Reshaping an antibody Fv against a rhodanese-like protein

The target was a rhodanese-like domain-containing protein from Cylindrospermopsis, or possibly one domain of it: MSNLTAEASELIARLRWGQPALTIVDLRDRPTYNHHRITGAISIPLGNLAERAKSSIHQDRQIYVYGENDMHATQGANILESAGFRNVGIISGGLPAWKTFGGPTEGFKP

The starting binder was an antibody Fv: VH: QVQLVQSGAEVKKPGASVKVSCKAFGYTFTSNIMHWVRQAPGQGLEWVGWIDPSDGSTRYAQKFQGRVTMTRDTSISTAYMELSRLRSDDTAVYYCARSAIFSFARMDSWGQGTMVTVSS VL: DIQMTQSPSSVSASVGDRVTIACQASQYINAFLNWYQQRPGKAPQLLIYAASNLQSGVPSRFSGSGSGTDFTLTINSLQPEDFATYYCQQYYEAPGTFGGGTKLEIK

Modelled complex:
């Protein structure tokens, strides 16, 4: 089982081209998410990830996860795949890479 | 191993329509965006549009809006591009190309191309 | 639409040479640029994505650099199979426009 990796630039371009049906999940803790995050990302830390994702996200949805680092993102992707989500990838380099490629962010200090 | 196999060459008169097929092998057809790109003889590459096979949604380059229709049949893993009201400057090789999974712009697998010739 | 200008339109070189191909965007595109190789009679093949990332299976003699509006593809120590036409493509916004191509020929 290999996790699929997306470059931030490719996801940002997809959004700019006008409407990929995708969901972004921030695996970091809630205070870190509240401070600064990818615009539109939902907060689901690892502890309840499978349960909360099942209740709020369709299993066929394209889901991208990011965390503190790519290891953390890989853990989240593995959890989601084991829970039956079919289209899970990680955002390589997480929020730092997203900012480098000019992706939209939000939070207390966007 | 990923393979995209396109329908054979077509010769059409101005004003006609053409429908090119692209059958996918070696991956889950609905997991990846399918692009269409054309290349006029001796010329460069030109993006026509994309289709998301999972839900049938499409986006076309403005130049082709109103003349191109992209569809798919998920039961046979096949994408289609139909171009109507053909003109002589539509003469080109038409390629299908899938994006890498979770990648929109990384066209990592290409069909062999379908030559469409429009002449009177 | 964002226009992509490639230079030179053709270049002659020998096996073992180092070749540099340029691509310029008509407006800022960050690093949202791919490079493709097209051998005669074949479909294009992806070489480089996001300006500088090497696609899996592409030899390390290929490299890309640049951001903003100016981008470069470099081929170190040319091999016989590298004689082809090279295209850049921006994906910053739709439509994803291609450069006009650079034909690399044997000297």
């Amino acid at each position: 089982m290999s996790n699929l990796t997306a470059e931030a630039s490719e996801l940002i371009a997809r959004l700019r081209w006008g409407q990929p049906a995708l969901t972004i999940v921030d695996l970091r803790d809630r205070p870190t998410y509240n401070h600064h995050r990818i615009t539109g990302a939902i907060s689901i830390p690892l502890g309840n990830l499978a349960e909360r994702a099942k209740s709020s996200i369709h299993q066929d949805r394209q889901i991208y996860v990011y965390g503190e680092n790519d290891m953390h993102a890989t853990q989240g992707a593995n959890i989601l795949e084991s829970a039956g989500f079919r289209n899970v990838g990680i955002i390589s380099g997480g929020l730092p890479a997203w900012k480098t490629f000019g992706g939209p962010t939000e939070g207390f200090k966007p | 191993q990923v393979q995209l196999v396109q329908s054979g060459a077509e010769v059409k008169k101005p004003g006609a329509s053409v429908k090119v097929s692209c059958k996918a092998f070696g991956y889950t057809f609905t997991s990846n965006i399918m692009h269409w790109v054309r290349q006029a003889p001796g010329q460069g590459l030109e993006w026509v549009g994309w289709i998301d096979p999972s839900d049938g949604s499409t986006r076309y380059a403005q130049k082709f809006q109103g003349r191109v229709t992209m569809t798919r049949d998920t039961s046979i893993s096949t994408a289609y591009m139909e171009l109507s009201r053909l003109r002589s400057d539509d003469t080109a090789v038409y390629y299908c190309a899938r994006s890498a999974i979770f990648s929109f712009a990384r066209m990592d697998s290409w069909g062999q191309g379908t030559m469409v010739t429009v002449s009177s | 639409d964002i226009q992509m200008t490639q230079s030179p339109s053709s270049v002659s070189a020998s096996v073992g040479d180092r070749v540099t191909i340029a691509c310029q965007a008509s407006q800022y595109i960050n690093a949202f640029l791919n490079w493709y190789q097209q051998r005669p009679g074949k479909a294009p093949q992806l070489l480089i994505y996001a300006a500088s990332n090497l696609q899996s299976g592409v030899p390390s003699r290929f490299s890309g650099s640049g951001s903003g509006t100016d981008f470069t593809l470099t081929i170190n120590s040319l091999q016989p199979e590298d004689f082809a036409t090279y295209y850049c493509q921006q994906y910053y916004e739709a439509p994803g426009t291609f450069g006009g191509g650079t034909k690399l020929e044997i000297k």

All structures and outcomes described here came from model predictions, and none from experiment. Residues are numbered sequentially along each chain.

The site combined a helical stretch of the target, including S9, E10, A13, R14, R16 and W17, with a patch formed by L4, Q62, Y64 and N87 to G89. In the starting model, heavy-chain F102 in CDR-H3 lay on that patch, while heavy-chain F104 and light-chain F32, Y91 and Y92 met the helix. Heavy-chain R106 paired with target E10, and both chains surrounded target W17. Each variant was made from, and compared with, the best design so far, called the parent.

Light-chain E93D/A94P, in CDR-L3, was predicted to bind better and became the parent. The glutamate had only grazed target W17, whereas the shorter aspartate formed a salt bridge with target R16. Proline kept alanine's contact with target W17 and may have stiffened the loop. The charge pair was a plausible source of the gain, but neither change was tested alone.

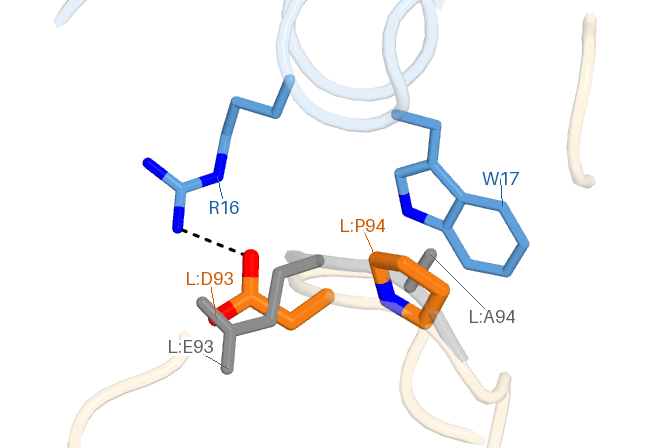
Light-chain E93D/A94P, with old side chains in gray, new ones in orange, and target R16 and W17 in blue. Throughout, dashed lines are the polar contacts of just the one model drawn; the description keeps to bonds found in a majority of the models.

With light-chain Y91T, predicted binding was much weaker, and the parent stayed. This CDR-L3 tyrosine had lain across target S9, E10 and A13, hydrogen bonding to S9 and, through its own backbone, to target W17. The variant could not be placed reliably on the target. Threonine also has a hydroxyl, but was probably too short to cover the helix as the ring had.

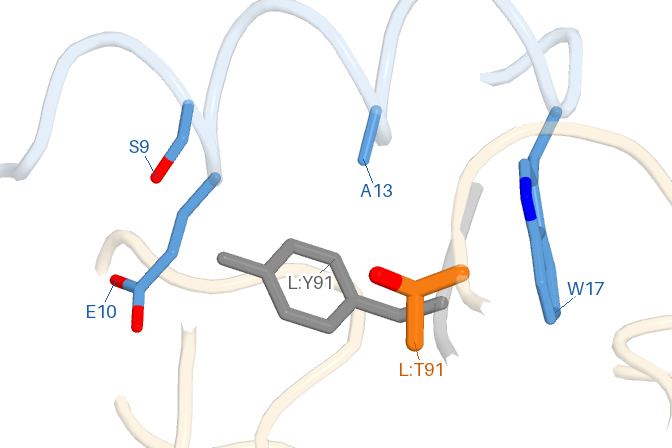
Light-chain Y91T with target S9, E10, A13 and W17.

Heavy-chain S103R, in CDR-H3, raised predicted affinity and was carried forward. Serine had hydrogen bonded to target E10, while arginine reached the backbone of target T5. A long hydrogen-bond donor may have suited this loop beside an acidic surface. Elsewhere, heavy-chain I101 moved from target L4 to Q62 and N87, and hydrogen bonds to target Y64 and F101 were lost, so the gain came with a wider rearrangement.

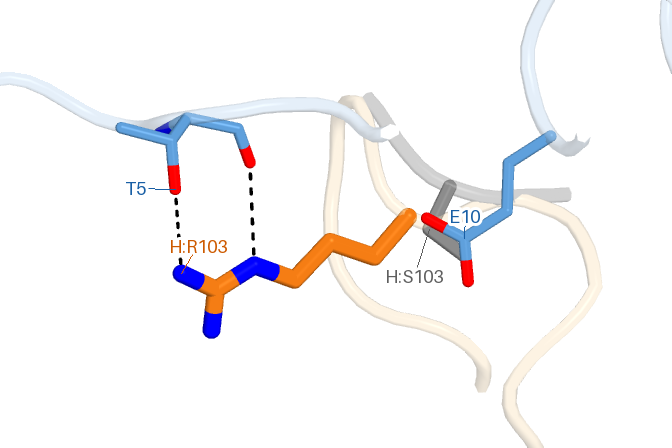
Heavy-chain S103R beside target T5 and E10.

Heavy-chain R106K with light-chain Y92F was far less likely to bind, by the model, and was dropped. In the parent, the CDR-H3 arginine formed a salt bridge with target E10, and the CDR-L3 tyrosine rested against target R16, its backbone hydrogen bonded to that residue. No dependable complex emerged for the variant. Preserving a charge and a ring was not enough, though either change could have been responsible.

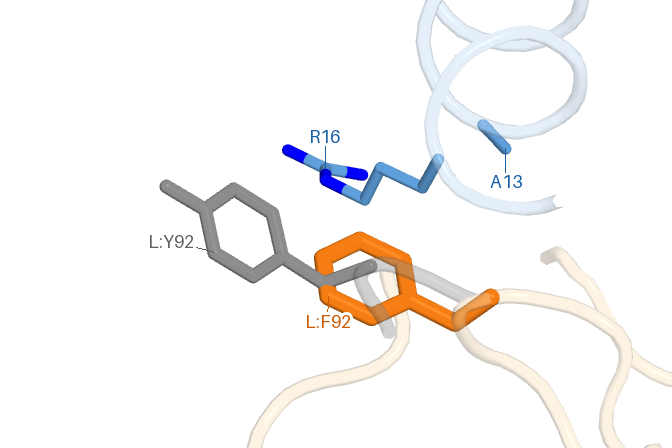
Light-chain Y92F near target A13 and R16.

Pairing heavy-chain R59K with light-chain Y91G lowered predicted affinity sharply, and neither was kept. The CDR-H2 arginine had donated a hydrogen bond to the backbone of target W17. Glycine removed the whole side chain that had covered target S9, E10 and A13, and the binding geometry became uncertain. Given the earlier threonine result, loss of the tyrosine was the likelier cause.

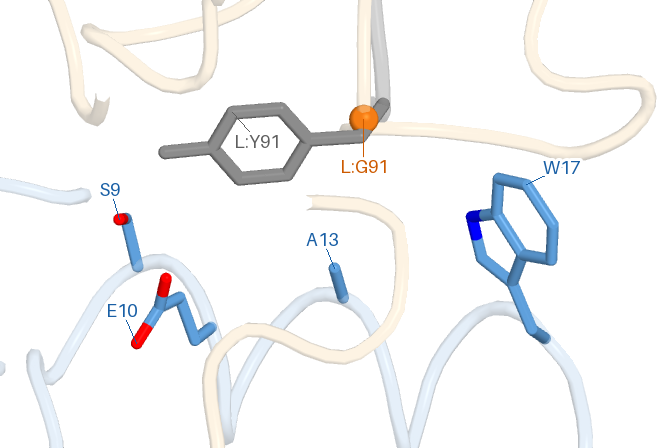
Light-chain Y91G laid onto the parent's pose, with target S9, E10, A13 and W17.

Heavy-chain A100P strengthened predicted binding, giving a new parent. This CDR-H3 alanine had made no consistent contact, and proline only brushed target L4. Its neighbours shifted, however: heavy-chain I101 exchanged target N87 for R14, heavy-chain F102 recovered its backbone hydrogen bond to target Y64, and heavy-chain R103 met target L4. Proline restricts backbone rotation, so it may have held the loop in a suitable shape.

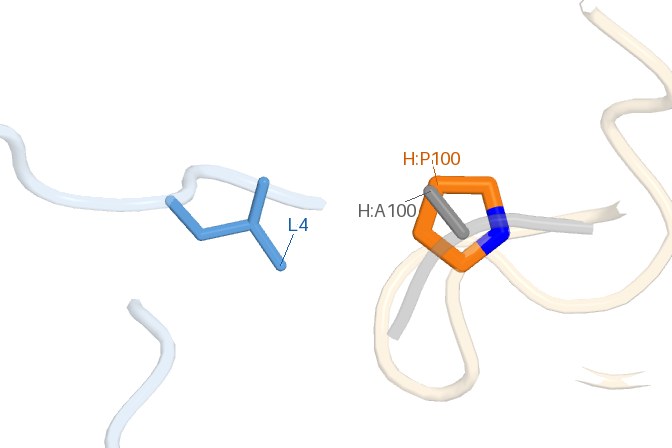
Heavy-chain A100P next to target L4.

The variant with heavy-chain S57A and light-chain Y91M was predicted to bind much worse and was discarded. The serine, in CDR-H2, had been in only marginal contact with target Q19, so suspicion again fell on the tyrosine. Methionine is sizeable and hydrophobic but has neither a flat ring nor a hydroxyl. The modelled complex was too uncertain to show new contacts.

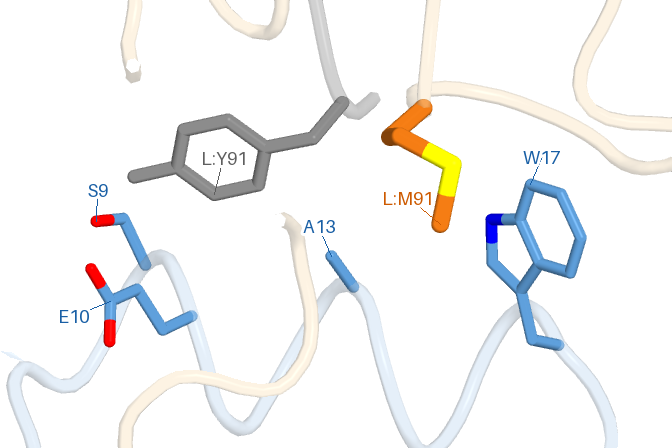
Light-chain Y91M alongside target S9, E10, A13 and W17.

For heavy-chain S57T with light-chain F32Y, predicted binding was far weaker, leaving the parent in place. The CDR-L1 phenylalanine had nestled among target S9, I12, A13 and F101. Tyrosine gained a hydrogen bond to the backbone of target S9 but lost I12 and F101, suggesting that its hydroxyl fitted this largely nonpolar spot poorly. The threonine made no lasting contact, and nearby heavy-chain W50 and D52 both lost target Q19, so either change may have contributed.

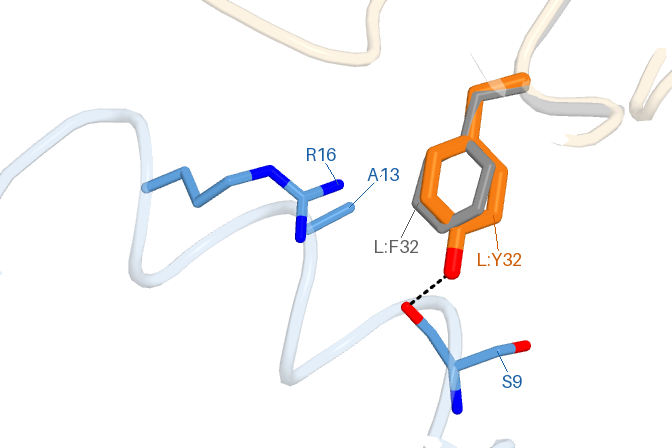
Light-chain F32Y with target S9, A13 and R16, the parent laid onto the variant's pose.

Heavy-chain S99A/A105I was more likely to bind, by the model, and both CDR-H3 changes were retained. Neither original residue had consistently touched the target, and the new alanine did not either. Isoleucine reached target W17, which in turn lost contact with heavy-chain W50. A branched hydrocarbon suits an indole ring and may explain the gain, although an indirect effect of the alanine could not be excluded.

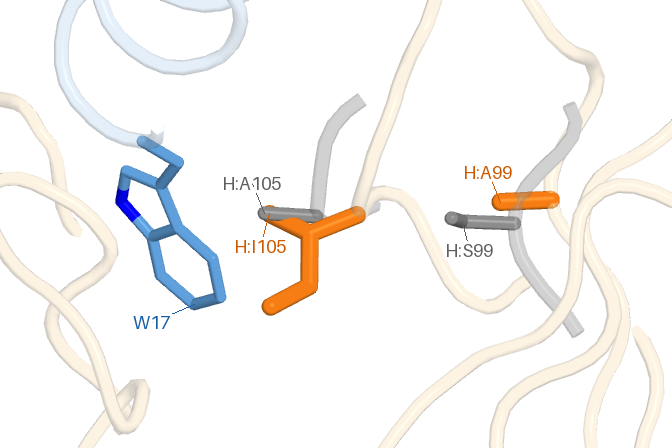
Heavy-chain S99A/A105I with target W17.

Light-chain N53R left predicted affinity essentially unchanged and was not adopted. The CDR-L2 asparagine had skimmed target E7, and arginine lay against it in a salt bridge. Charged groups give up favorable interactions with water when they pair, which may have cancelled the benefit.

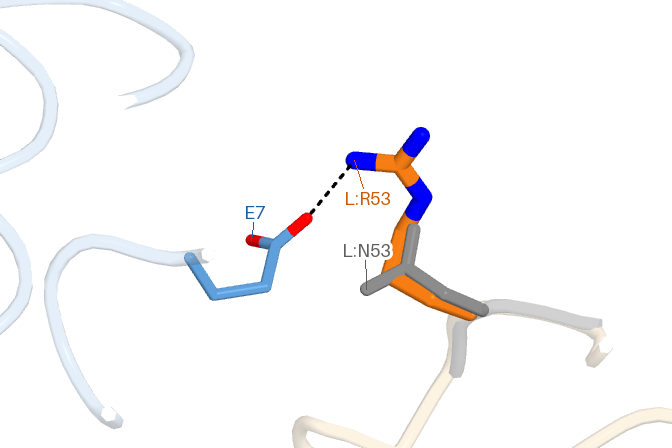
Light-chain N53R beside target E7.

Combining heavy-chain F104M with light-chain Y92F gave much lower predicted affinity, so the parent stood. The CDR-H3 phenylalanine had contacted target A13, R14 and W17, and methionine lost A13. The new light-chain phenylalanine kept tyrosine's interactions with target R16. These modest differences did not explain so large a drop, and the missing heavy-chain ring and light-chain hydroxyl both remained suspects.

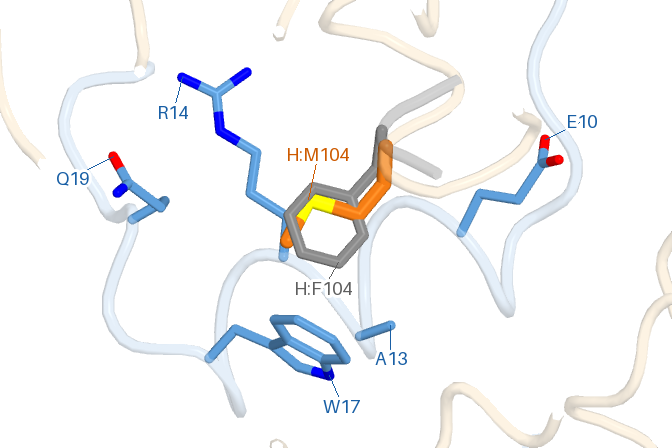
Heavy-chain F104M among target E10, A13, R14, W17 and Q19.

Heavy-chain I101T/F104Y was predicted to bind far worse and was set aside. Threonine gave up isoleucine's contact with target Q62. Tyrosine lost phenylalanine's seat on target A13, R14 and W17 and only glanced off E10, while heavy-chain F102 lost target I63. Both changes made CDR-H3 more polar, which probably disturbed its packing, but their effects could not be separated.

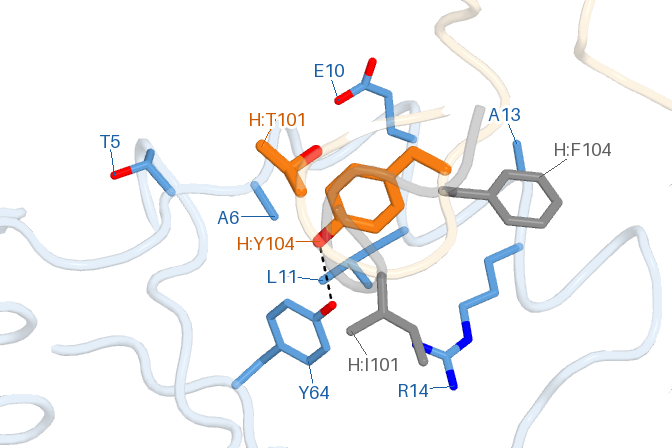
Heavy-chain I101T/F104Y with target residues including E10, A13, R14 and Y64.

Light-chain A31W, in CDR-L1, greatly weakened predicted binding and was not kept. Alanine had scarcely reached target F101, whereas tryptophan pressed against both T100 and F101. Some heavy-chain contacts also appeared, but heavy-chain F102 lost its backbone hydrogen bond to target Y64, heavy-chain R103 lost target A6, and light-chain A50 lost target E7. The bulky ring may have shifted the binder into a poorer overall fit.

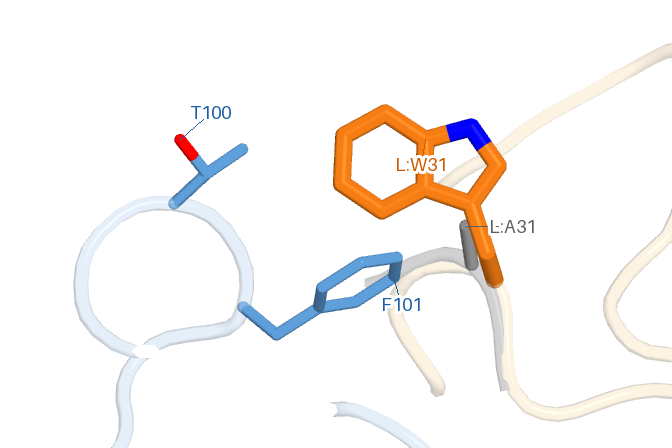
Light-chain A31W near target T100 and F101.

With heavy-chain F104E, the Fv was less likely to bind, by the model, and the parent remained. Glutamate formed a salt bridge with target R14 and hydrogen bonds to target Q62 and Y64. It gave up the ring's contacts with target A13 and W17, and the bond from the heavy-chain F102 backbone to target Y64 disappeared. The new polar interactions apparently did not repay the lost packing and the cost of burying a charge.

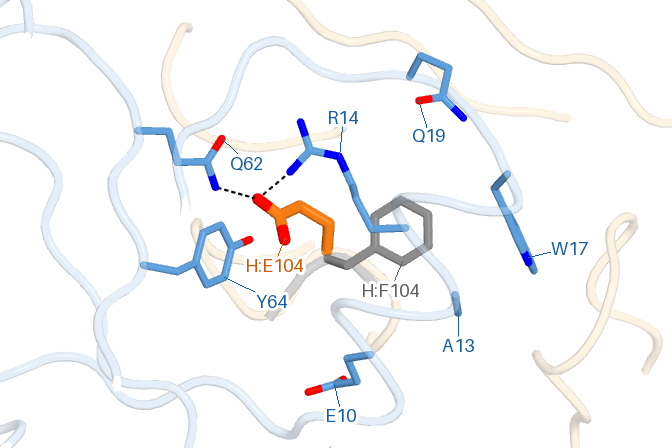
Heavy-chain F104E with target residues including A13, R14, W17, Q62 and Y64.

Light-chain F32S/Y92W had lower predicted affinity and was dropped. Serine kept only a faint contact with target S9, leaving I12, A13 and F101, although light-chain N30 and A31 gained interactions with target F101. Tryptophan preserved tyrosine's contacts with target R16. Loss of the phenylalanine's packing was the more visible explanation, but the pair did not isolate it.

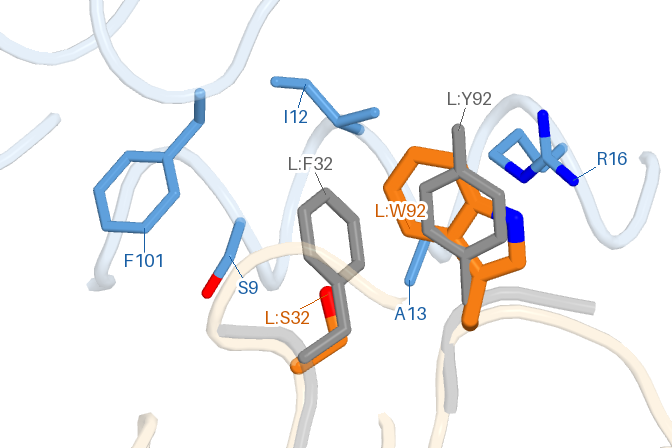
Light-chain F32S/Y92W with target S9, I12, A13, R16 and F101.

Light-chain F32R/Y91R made predicted binding much weaker and did not replace the parent. The two rings had jointly covered target S9, E10, I12, A13 and F101, and the model found no trustworthy arrangement without them. Although target E10 offered an opposite charge, flexible, charged side chains were probably a poor match for the nonpolar surface beside it.

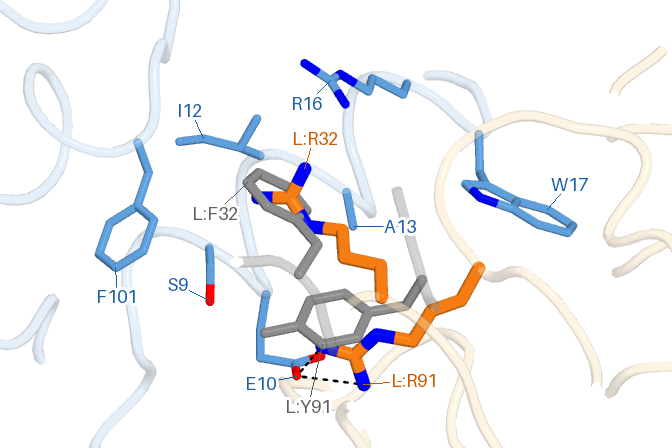
Light-chain F32R/Y91R with target residues including S9, E10, I12, A13 and F101.

The best design overall carried heavy-chain S99A/A100P/S103R/A105I and light-chain E93D/A94P, and was predicted to bind far better than the starting Fv. Its complex was modelled with confidence, and its sequence was: VH: QVQLVQSGAEVKKPGASVKVSCKAFGYTFTSNIMHWVRQAPGQGLEWVGWIDPSDGSTRYAQKFQGRVTMTRDTSISTAYMELSRLRSDDTAVYYCARAPIFRFIRMDSWGQGTMVTVSS VL: DIQMTQSPSSVSASVGDRVTIACQASQYINAFLNWYQQRPGKAPQLLIYAASNLQSGVPSRFSGSGSGTDFTLTINSLQPEDFATYYCQQYYDPPGTFGGGTKLEIK

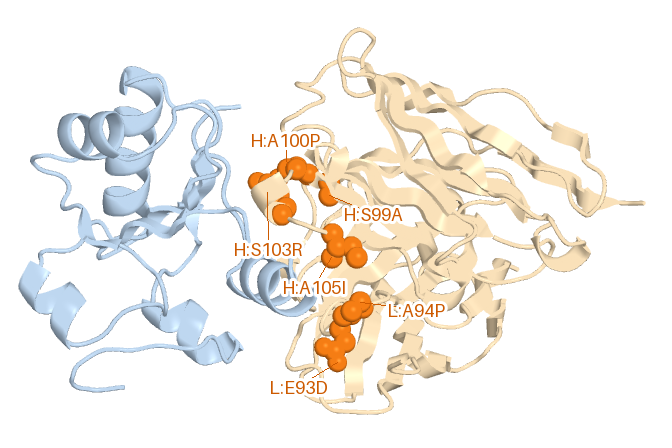
The whole final complex, with the target in pale blue, the binder in pale orange, and side chains that differ from the start as orange spheres.

For this target, the predictions favored an aromatic core: tyrosine at light-chain 91 across target S9, E10 and A13, phenylalanine at light-chain 32 against target I12 and F101, and phenylalanine at heavy-chain 104 against target A13, R14 and W17. Heavy-chain F102 covered the patch around target Y64 but was never varied. Heavy-chain R106 at target E10 and light-chain Y92 at target R16 also looked worth keeping, though these, like light-chain F32, were changed only in pairs.

Around that core, the predictions favored arginine at heavy-chain 103 to reach the backbone of target T5, and proline at heavy-chain 100, probably for loop shape. Paired changes supported aspartate at light-chain 93 opposite target R16, and nonpolar side chains at heavy-chain 105 and light-chain 94 around target W17. The predictions argued against great bulk at light-chain 31 and against replacing the core rings with smaller or more polar side chains, even when a new hydrogen bond or salt bridge came in exchange.